The target is an exosome subunit from Thermoplasmata, or possibly one domain of it.

Target sequence: MNRSFSSLNARAICHSTEDIEKVRQSMLNALGEIELHVSVAKGHHGNPMEIIEARTEKMREIDGVFKKMQAEDLEAIDRTIESRIDDACNLFLRLSKQDAFHEIIRLATDDDAIAIRIKIRAYPAKRENAIAQAREYLATAQDKLSSA

Starting minibinder sequence: MSEEQRELVRLLEIAEQIDDPDDPSLDGFLALASPSVARTARSLPPEDRRRYVRALRRANRADELVWRRRLLAARR

In silico complex, binder last:
């Protein structure tokens, strides 16, 4: 079994202006059936916020996120891959919270998004190797979308 | 005047400070809105509705920035 990633962590904010059940549904639409953990925080002037978090180590669930994405967004991630990978071999991407509610998985155009951090399995664990691994994964993911 | 009406007036005053005529995210923002925010938005004329949403987005951004600063401080 070819495991490109070891884990995924996702986080979204449910603002006081938003419906928590809708934001939870956005997360589930993007991530699949996954356990969500909600904590309460306070923002400016004490406005309440709910922080929704999820984690998985199952490659199938991580693959599921990429399989739901649009071809043009996979190309955009590939094109910008070096800016998305840090020295700890984490890949960062952000998905539209609003589009996900409508079951459309798109890269976010603003900061109020589903923030995703994916740990890339690279050996040795160096950024340059993680970049190469991510590019190989994205090439395969793009091929799968074009063959559907 | 109800508390919701006072908050609406405050948010509209904040929105008047910035003019962004091209804001394609209105429907996206309202798709996730709580029942009370959605009801208020539906009660407004389109231009006021856009200003209302813009003000809420700014307030949400401020809340997020405060939270992020607290998160970073806690890690130190």
């Amino acid at each position: 079994m070819n495991r490109s990633f070891s884990s995924l962590n996702a986080r979204a904010i449910c603002h006081s202006t938003e419906d928590i059940e809708k934001v939870r549904q956005s997360m589930l639409n993007a991530l699949g059936e996954i356990e969500l953990h909600v904590s309460v925080a306070k923002g400016h002037h004490g406005n309440p916020m709910e922080i929704i978090e999820a984690r998985t180590e199952k490659m199938r669930e991580i693959d599921g996120v990429f399989k739901k994405m649009q071809a043009e967004d996979l190309e955009a991630i590939d094109r910008t891959i070096e800016s998305r990978i840090d020295d700890a071999c984490n890949l960062f991407l952000r998905l539209s919270k609003q589009d996900a509610f409508h079951e459309i998985i798109r890269l976010a155009t603003d900061d109020d998004a589903i923030a995703i951090r994916i740990k890339i399995r690279a050996y040795p664990a160096k950024r340059e190797n993680a970049i190469a691994q991510a590019r190989e994964y994205l090439a395969t993911a793009q091929d799968k979308l074009s063959s559907a | 005047m109800s508390e919701e009406q006072r908050e609406l007036v405050r948010l509209l005053e904040i929105a008047e400070q910035i003019d962004d005529p091209d804001d394609p995210s209105l429907d996206g923002f309202l798709a996730l809105a709580s029942p009370s925010v959605a009801r208020t938005a539906r009660s407004l004329p389109p231009e006021d509705r856009r200003r209302y949403v813009r003000a809420l987005r700014r307030a949400n951004r401020a809340d997020e920035l405060v939270w992020r600063r607290r998160l970073l401080a806690a890690r130190r």

All structures and binding outcomes described here are computational predictions, and none has been measured.

The first step was Gly28His, in the binder's second helix, where the glycine only grazed the target's Gln98. Predicted binding was essentially unchanged, and the starting design remained the current lead. The histidine lay against Gln98 and hydrogen-bonded to it, so a new contact in a model need not bring a benefit. Perhaps this bond merely replaced ones that both polar side chains could make with water.

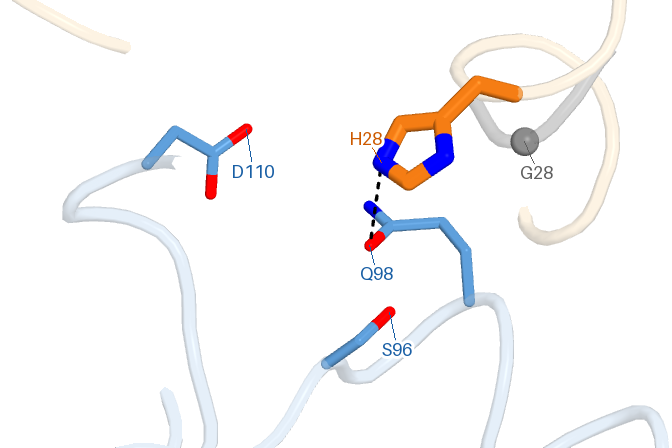
Gly28His near the target's Ser96, Gln98 and Asp110, with the old side chain gray, the new one orange and target residues blue, as in all close-ups. Here and below, any dashes link polar atoms that lie close in one sampled model; a bond that most other predictions lack is treated as absent in the text.

Next came Arg10Tyr in the first helix, replacing an arginine that had no consistent contact with the target. The modelled interface improved, and this variant became the current lead. The tyrosine rested against the target's Phe92 and Arg94, both on strands. Salt bridges also appeared from the binder's Glu3, Glu4 and Arg6 to the target's Lys119, Arg11 and Asp86, respectively, while the binder's Arg68 no longer sat close to the like-charged Arg11. An aromatic ring probably suited this surface better than another positive charge and helped the whole helix settle onto it.

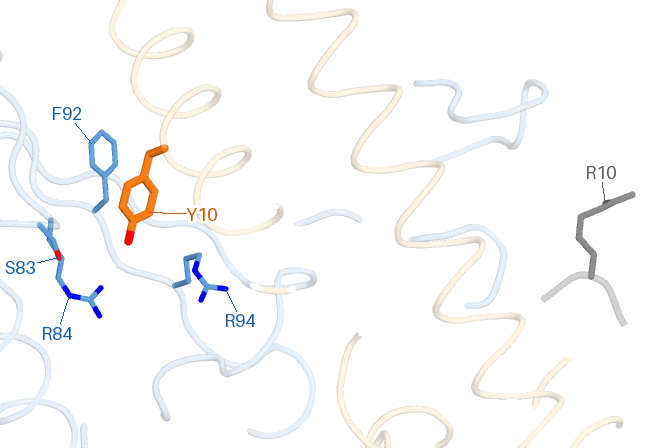
Arg10Tyr with the target's Ser83, Arg84, Phe92 and Arg94, the old binder laid onto the new pose.

Farther along that helix, Ala15Ile enlarged a side chain that touched the target's loop residue Asp111. The result was expected to be a stronger binder, so the current lead now carried Arg10Tyr + Ala15Ile. Isoleucine kept the same partner and may simply have covered more of the loop. The other changes did not explain the gain: the binder's Tyr10 lost contact with the target's Arg94, its Arg70 lost a hydrogen bond to the target's Gly43 backbone, and its Arg68 was again near the target's Arg11.

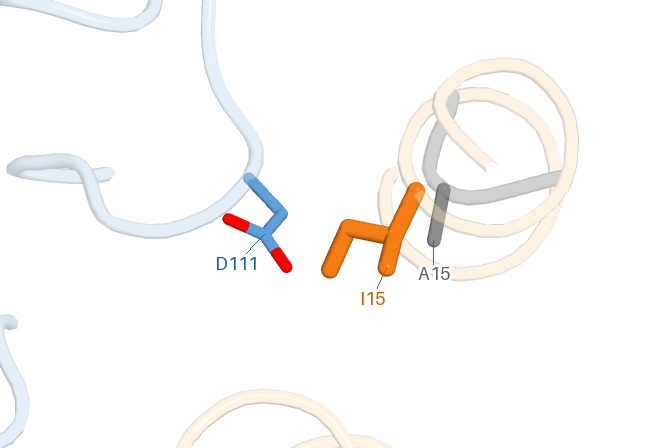
Ala15Ile beside the target's Asp111.

Arg6Tyr, also in the first helix, replaced an arginine that formed a salt bridge with the target's Asp86 and leaned on Ala88. Predicted binding was much weaker, and the swap was dropped. The tyrosine found no lasting partner, and the binder shifted on the target. Its Glu4 lost the salt bridge to the target's Arg11, while its Glu7 and Tyr10 stopped packing against the target's Arg117 and Phe92, respectively. The swap that had helped at position 10 here removed a charge pair that probably held the helix in place.

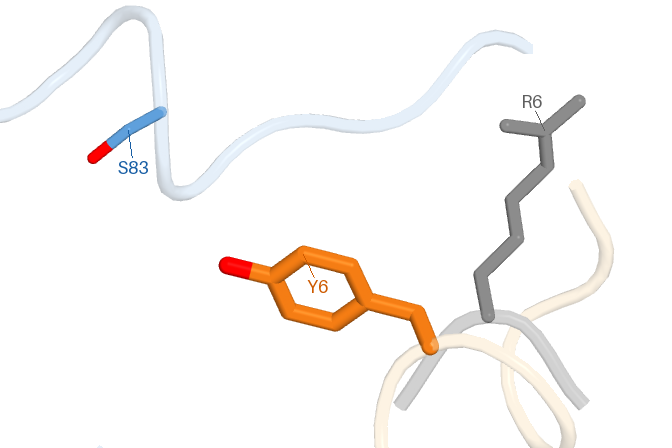
Arg6Tyr with the target's Ser83, the old binder laid onto the new pose.

In the fourth helix, Ala62Val altered a residue nestled against the target's His44. This was computed to be unfavorable, and alanine stayed. Valine still touched His44, and the binder's Arg70 regained its bond to the target's Gly43 backbone. However, the binder's Glu3 lost its links to the target's Asn90 and Lys119, and its Glu4 parted from the target's Arg11. The branched side chain may have nudged the binder enough to loosen its first helix.

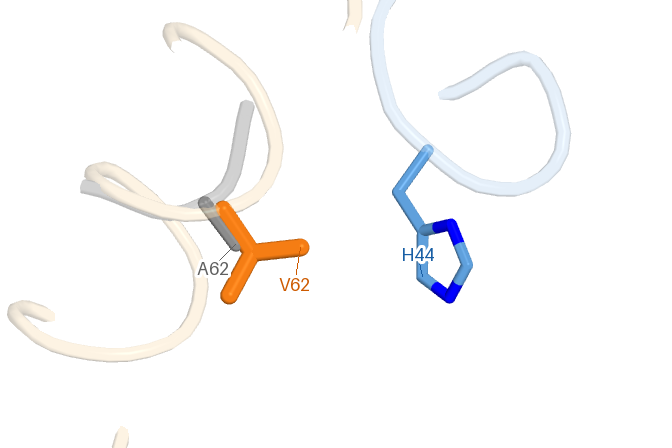
Ala62Val against the target's His44.

The following step, Ser34Asn, fell in the loop between the binder's second and third helices. The serine made a backbone-to-backbone hydrogen bond with the target's Thr17 and lay against Glu18. The modelled interface deteriorated sharply, so the current lead was retained. The variant could not be placed on the target with confidence, leaving no new contacts to interpret. Where two backbones come this close, there may be room only for a very small side chain.

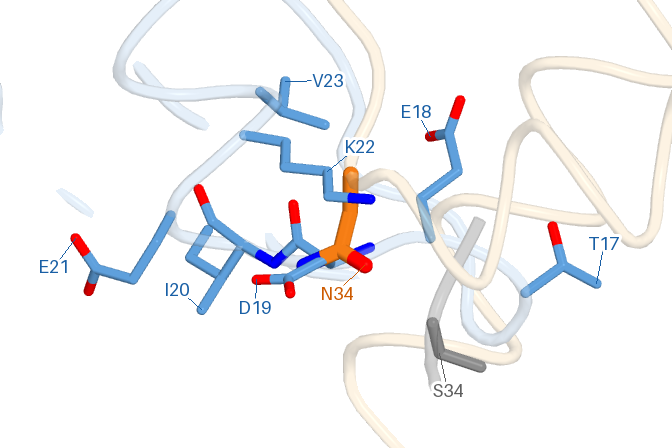
Ser34Asn with the target's Thr17 through Val23, the variant laid onto the earlier design's pose.

Ala31Ser added a hydroxyl to a second-helix residue that touched the target's Phe101 and hydrogen-bonded to Lys22 through its backbone. The variant was expected to be a far weaker binder and was set aside. It too had no reliable binding position. Serine retains the backbone groups of alanine, so the side chain was the likely problem: a hydroxyl is costly to bury against an aromatic ring, and serine also favors helices less.

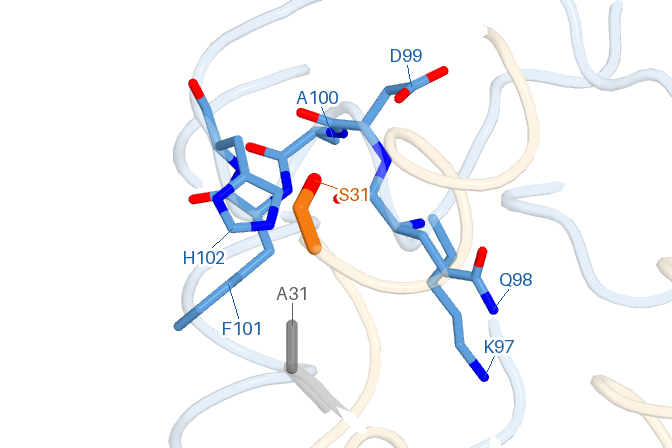
Ala31Ser with the target's Lys97 through His102, the variant laid onto the earlier design's pose.

Back in the first helix, Glu7Asp shortened a side chain that packed against the target's Phe92 and Arg117 and formed a salt bridge with that arginine. Predicted binding became much weaker, and glutamate was kept. Aspartate held no steady contact, and the binder's Glu3 also lost its hold on the target's Asn90, Arg117 and Lys119. Since the charge was unchanged, glutamate's extra methylene probably supplied necessary reach.

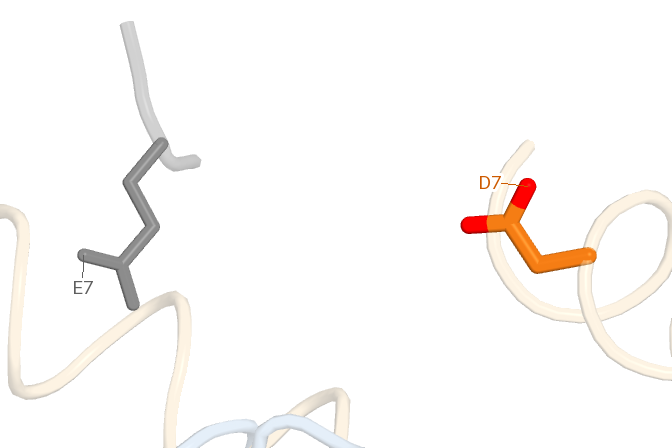
Glu7Asp, the old binder laid onto the new pose, with no target residue close enough to be drawn.

Glu64Arg reversed a charge in the fourth helix. The glutamate rested on the target's Ile13 and sat near the similarly charged Asp111 and Asp112. The swap was computed to be strongly unfavorable and was not adopted. No trustworthy arrangement of the complex emerged, although charge alone would have suggested a benefit. Arginine may have fitted poorly over Ile13, or crowded a helix that already carried the binder's Arg57, Arg61 and Arg68.

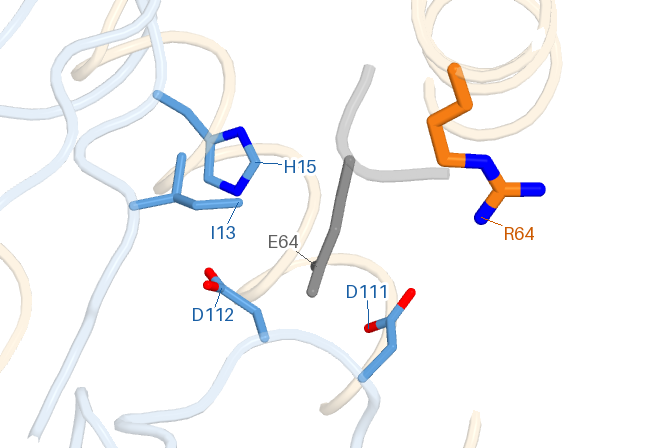
Glu64Arg with the target's Ile13, His15, Asp111 and Asp112, the variant laid onto the earlier design's pose.

Glu3Asp shortened an acidic residue near the start of the first helix. The glutamate hydrogen-bonded to the target's Asn90, touched Arg117 and formed a salt bridge with Lys119. The modelled interface improved, making Glu3Asp + Arg10Tyr + Ala15Ile the current lead. Aspartate preserved all those interactions and also packed against Asn90. Its partners were evidently within reach, and a shorter side chain may have fitted more snugly while giving up less freedom of motion.

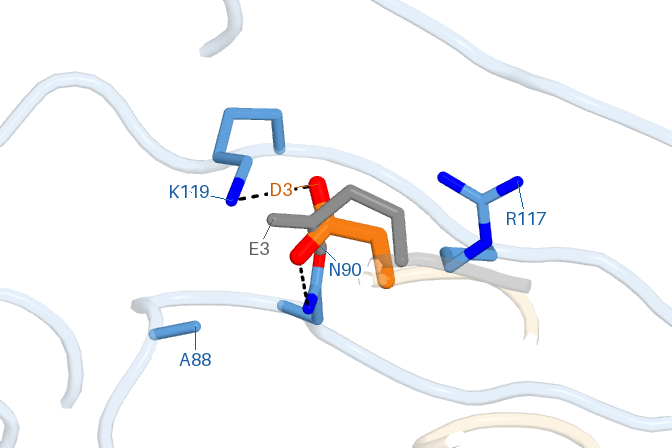
Glu3Asp among the target's Ala88, Asn90, Arg117 and Lys119.

In the third helix, Val37Thr changed a residue that lay against the target's Thr17. This variant was expected to bind far more weakly, so valine remained. The prediction gave no dependable placement for the binder. Threonine has nearly the shape of valine but trades a methyl for a hydroxyl, which suggests that this spot needed a nonpolar surface, either to meet Thr17 or to support the binder's own fold.

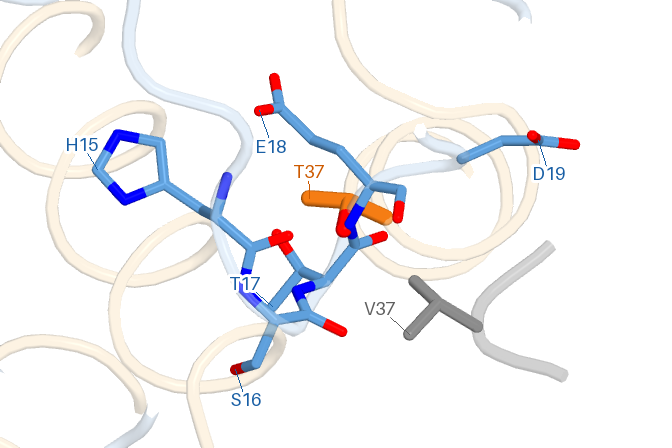
Val37Thr with the target's His15 through Asp19, the variant laid onto the earlier design's pose.

Ala62Val was then tried on the lead containing Asp3, again replacing the alanine that touched the target's His44. The modelled interface deteriorated greatly, more than it had before, and the swap was discarded. Valine maintained contact with His44, but the binder's Asp3 came away from the target's Asn90 and Arg117. In both backgrounds, then, extra bulk here disturbed the first helix, consistent with a small change in how the whole binder sat.

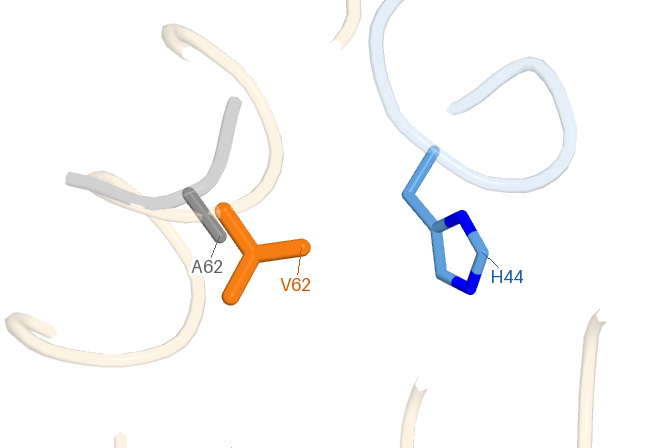
Ala62Val beside the target's His44.

Arg6Tyr was also revisited, removing the arginine that paired with the target's Asp86 and touched Ala88. Predicted binding was again far weaker, leaving the current lead unchanged. Tyrosine had no stable contact, and the binder's Asp3 lost its interactions with the target's Asn90 and Lys119. This reinforced the inference that the arginine anchored its neighbors as well as itself.

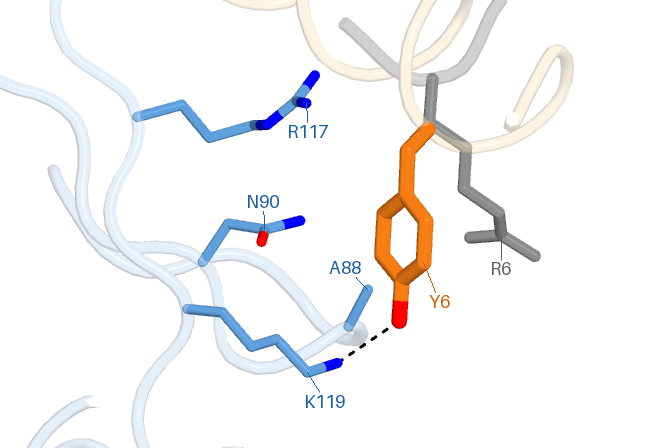
Arg6Tyr with the target's Ala88, Asn90, Arg117 and Lys119, the old binder laid onto the new pose.

Another step applied Glu64Arg to this lead, at the glutamate lying on the target's Ile13 near Asp111 and Asp112. It was computed to be highly unfavorable and was not carried forward. This time the model could be read, and the arginine made no sustained contact with the target, even with those aspartates. The binder's Asp3 also separated from the target's Asn90 and Arg117. The swap seems to have sacrificed the packing on Ile13 without gaining a salt bridge.

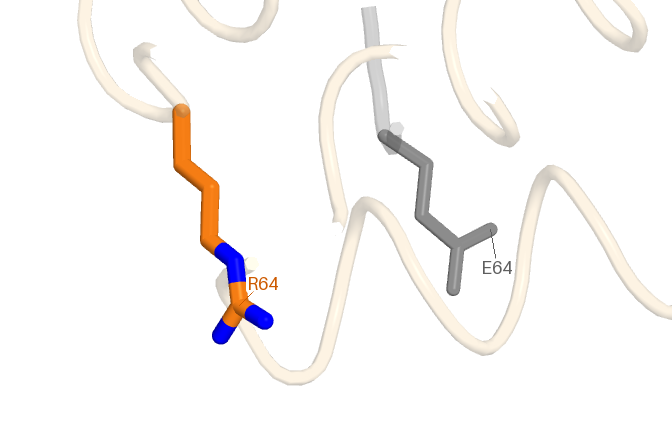
Glu64Arg, the old binder laid onto the new pose, with no target residue near enough to be drawn.

Glu7Asp was tested alongside Asp3, shortening the glutamate that touched the target's Phe92 and paired with Arg117. The design was expected to be a much weaker binder, and Glu7 stayed. Aspartate still brushed Arg117 but lacked both the salt bridge and the Phe92 contact, and the binder's Asp3 no longer packed against the target's Asn90. As before, insufficient length was the likely cause.

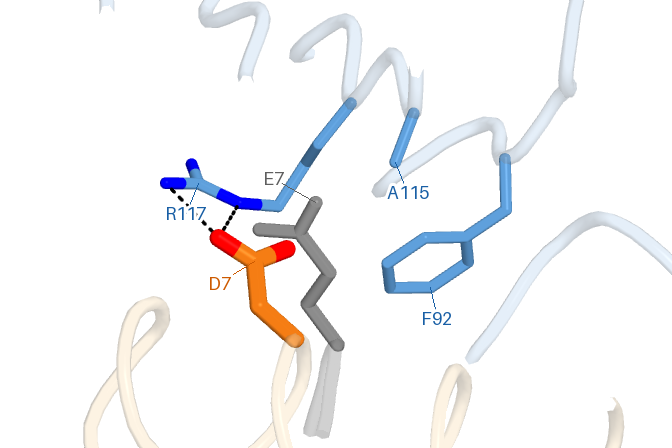
Glu7Asp with the target's Phe92, Ala115 and Arg117.

Ala31Ser was repeated on the same lead, where the alanine still met the target's Phe101 and bonded through its backbone to Lys22. The modelled interface deteriorated severely, and alanine was retained. Once more the binder could not be positioned with confidence, in keeping with the idea that this site tolerates a hydroxyl poorly.

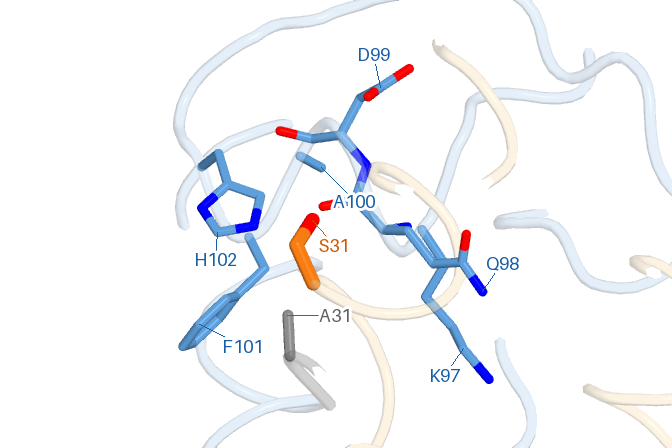
Ala31Ser with the target's Lys97 through His102, the variant laid onto the earlier design's pose.

The best design overall carried Glu3Asp + Arg10Tyr + Ala15Ile, all in the first helix. Its predicted binding was much stronger than that of the starting design, and its interface was modelled with confidence.

Final minibinder sequence: MSDEQRELVYLLEIIEQIDDPDDPSLDGFLALASPSVARTARSLPPEDRRRYVRALRRANRADELVWRRRLLAARR

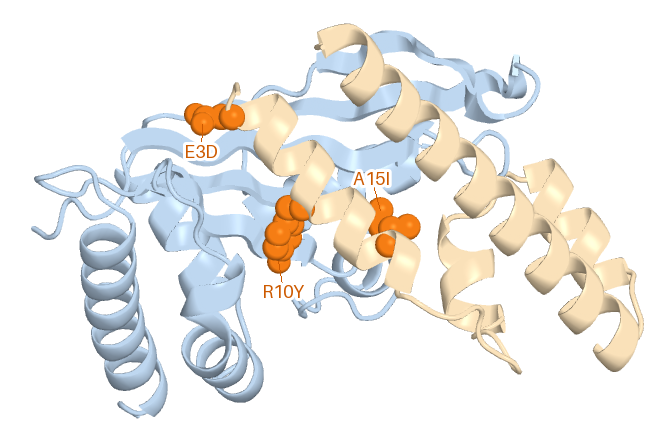
The whole final complex, with the target pale blue, the binder pale orange and the side chains that differ from the start shown as orange spheres.

For this target, the predictions favored a first helix fitted to the strands and their adjoining loops. That meant a short acid at binder position 3 for the target's Asn90 and Lys119, arginine at 6 for Asp86, the longer glutamate at 7 for Arg117 and Phe92, an aromatic ring at 10 for Phe92, and a larger nonpolar side chain at 15 for Asp111. Elsewhere they favored keeping alanine at binder position 31 against the target's Phe101, serine at 34 and valine at 37 around Thr17, alanine at 62 against His44, and glutamate at 64 over Ile13. The binder's Leu32, Asp63 and Trp67 also made extensive modelled contacts, the leucine around the target's Lys22 and Phe101, the aspartate around His44 and Asn47, and the tryptophan over Ile13, Met49 and Ile51, though none was varied. The predictions argued against hydroxyls at binder positions 31 and 37, extra bulk at 34 and 62, tyrosine at 6, a shorter acid at 7, and reversing the charge at 64 merely because acidic target residues lay nearby.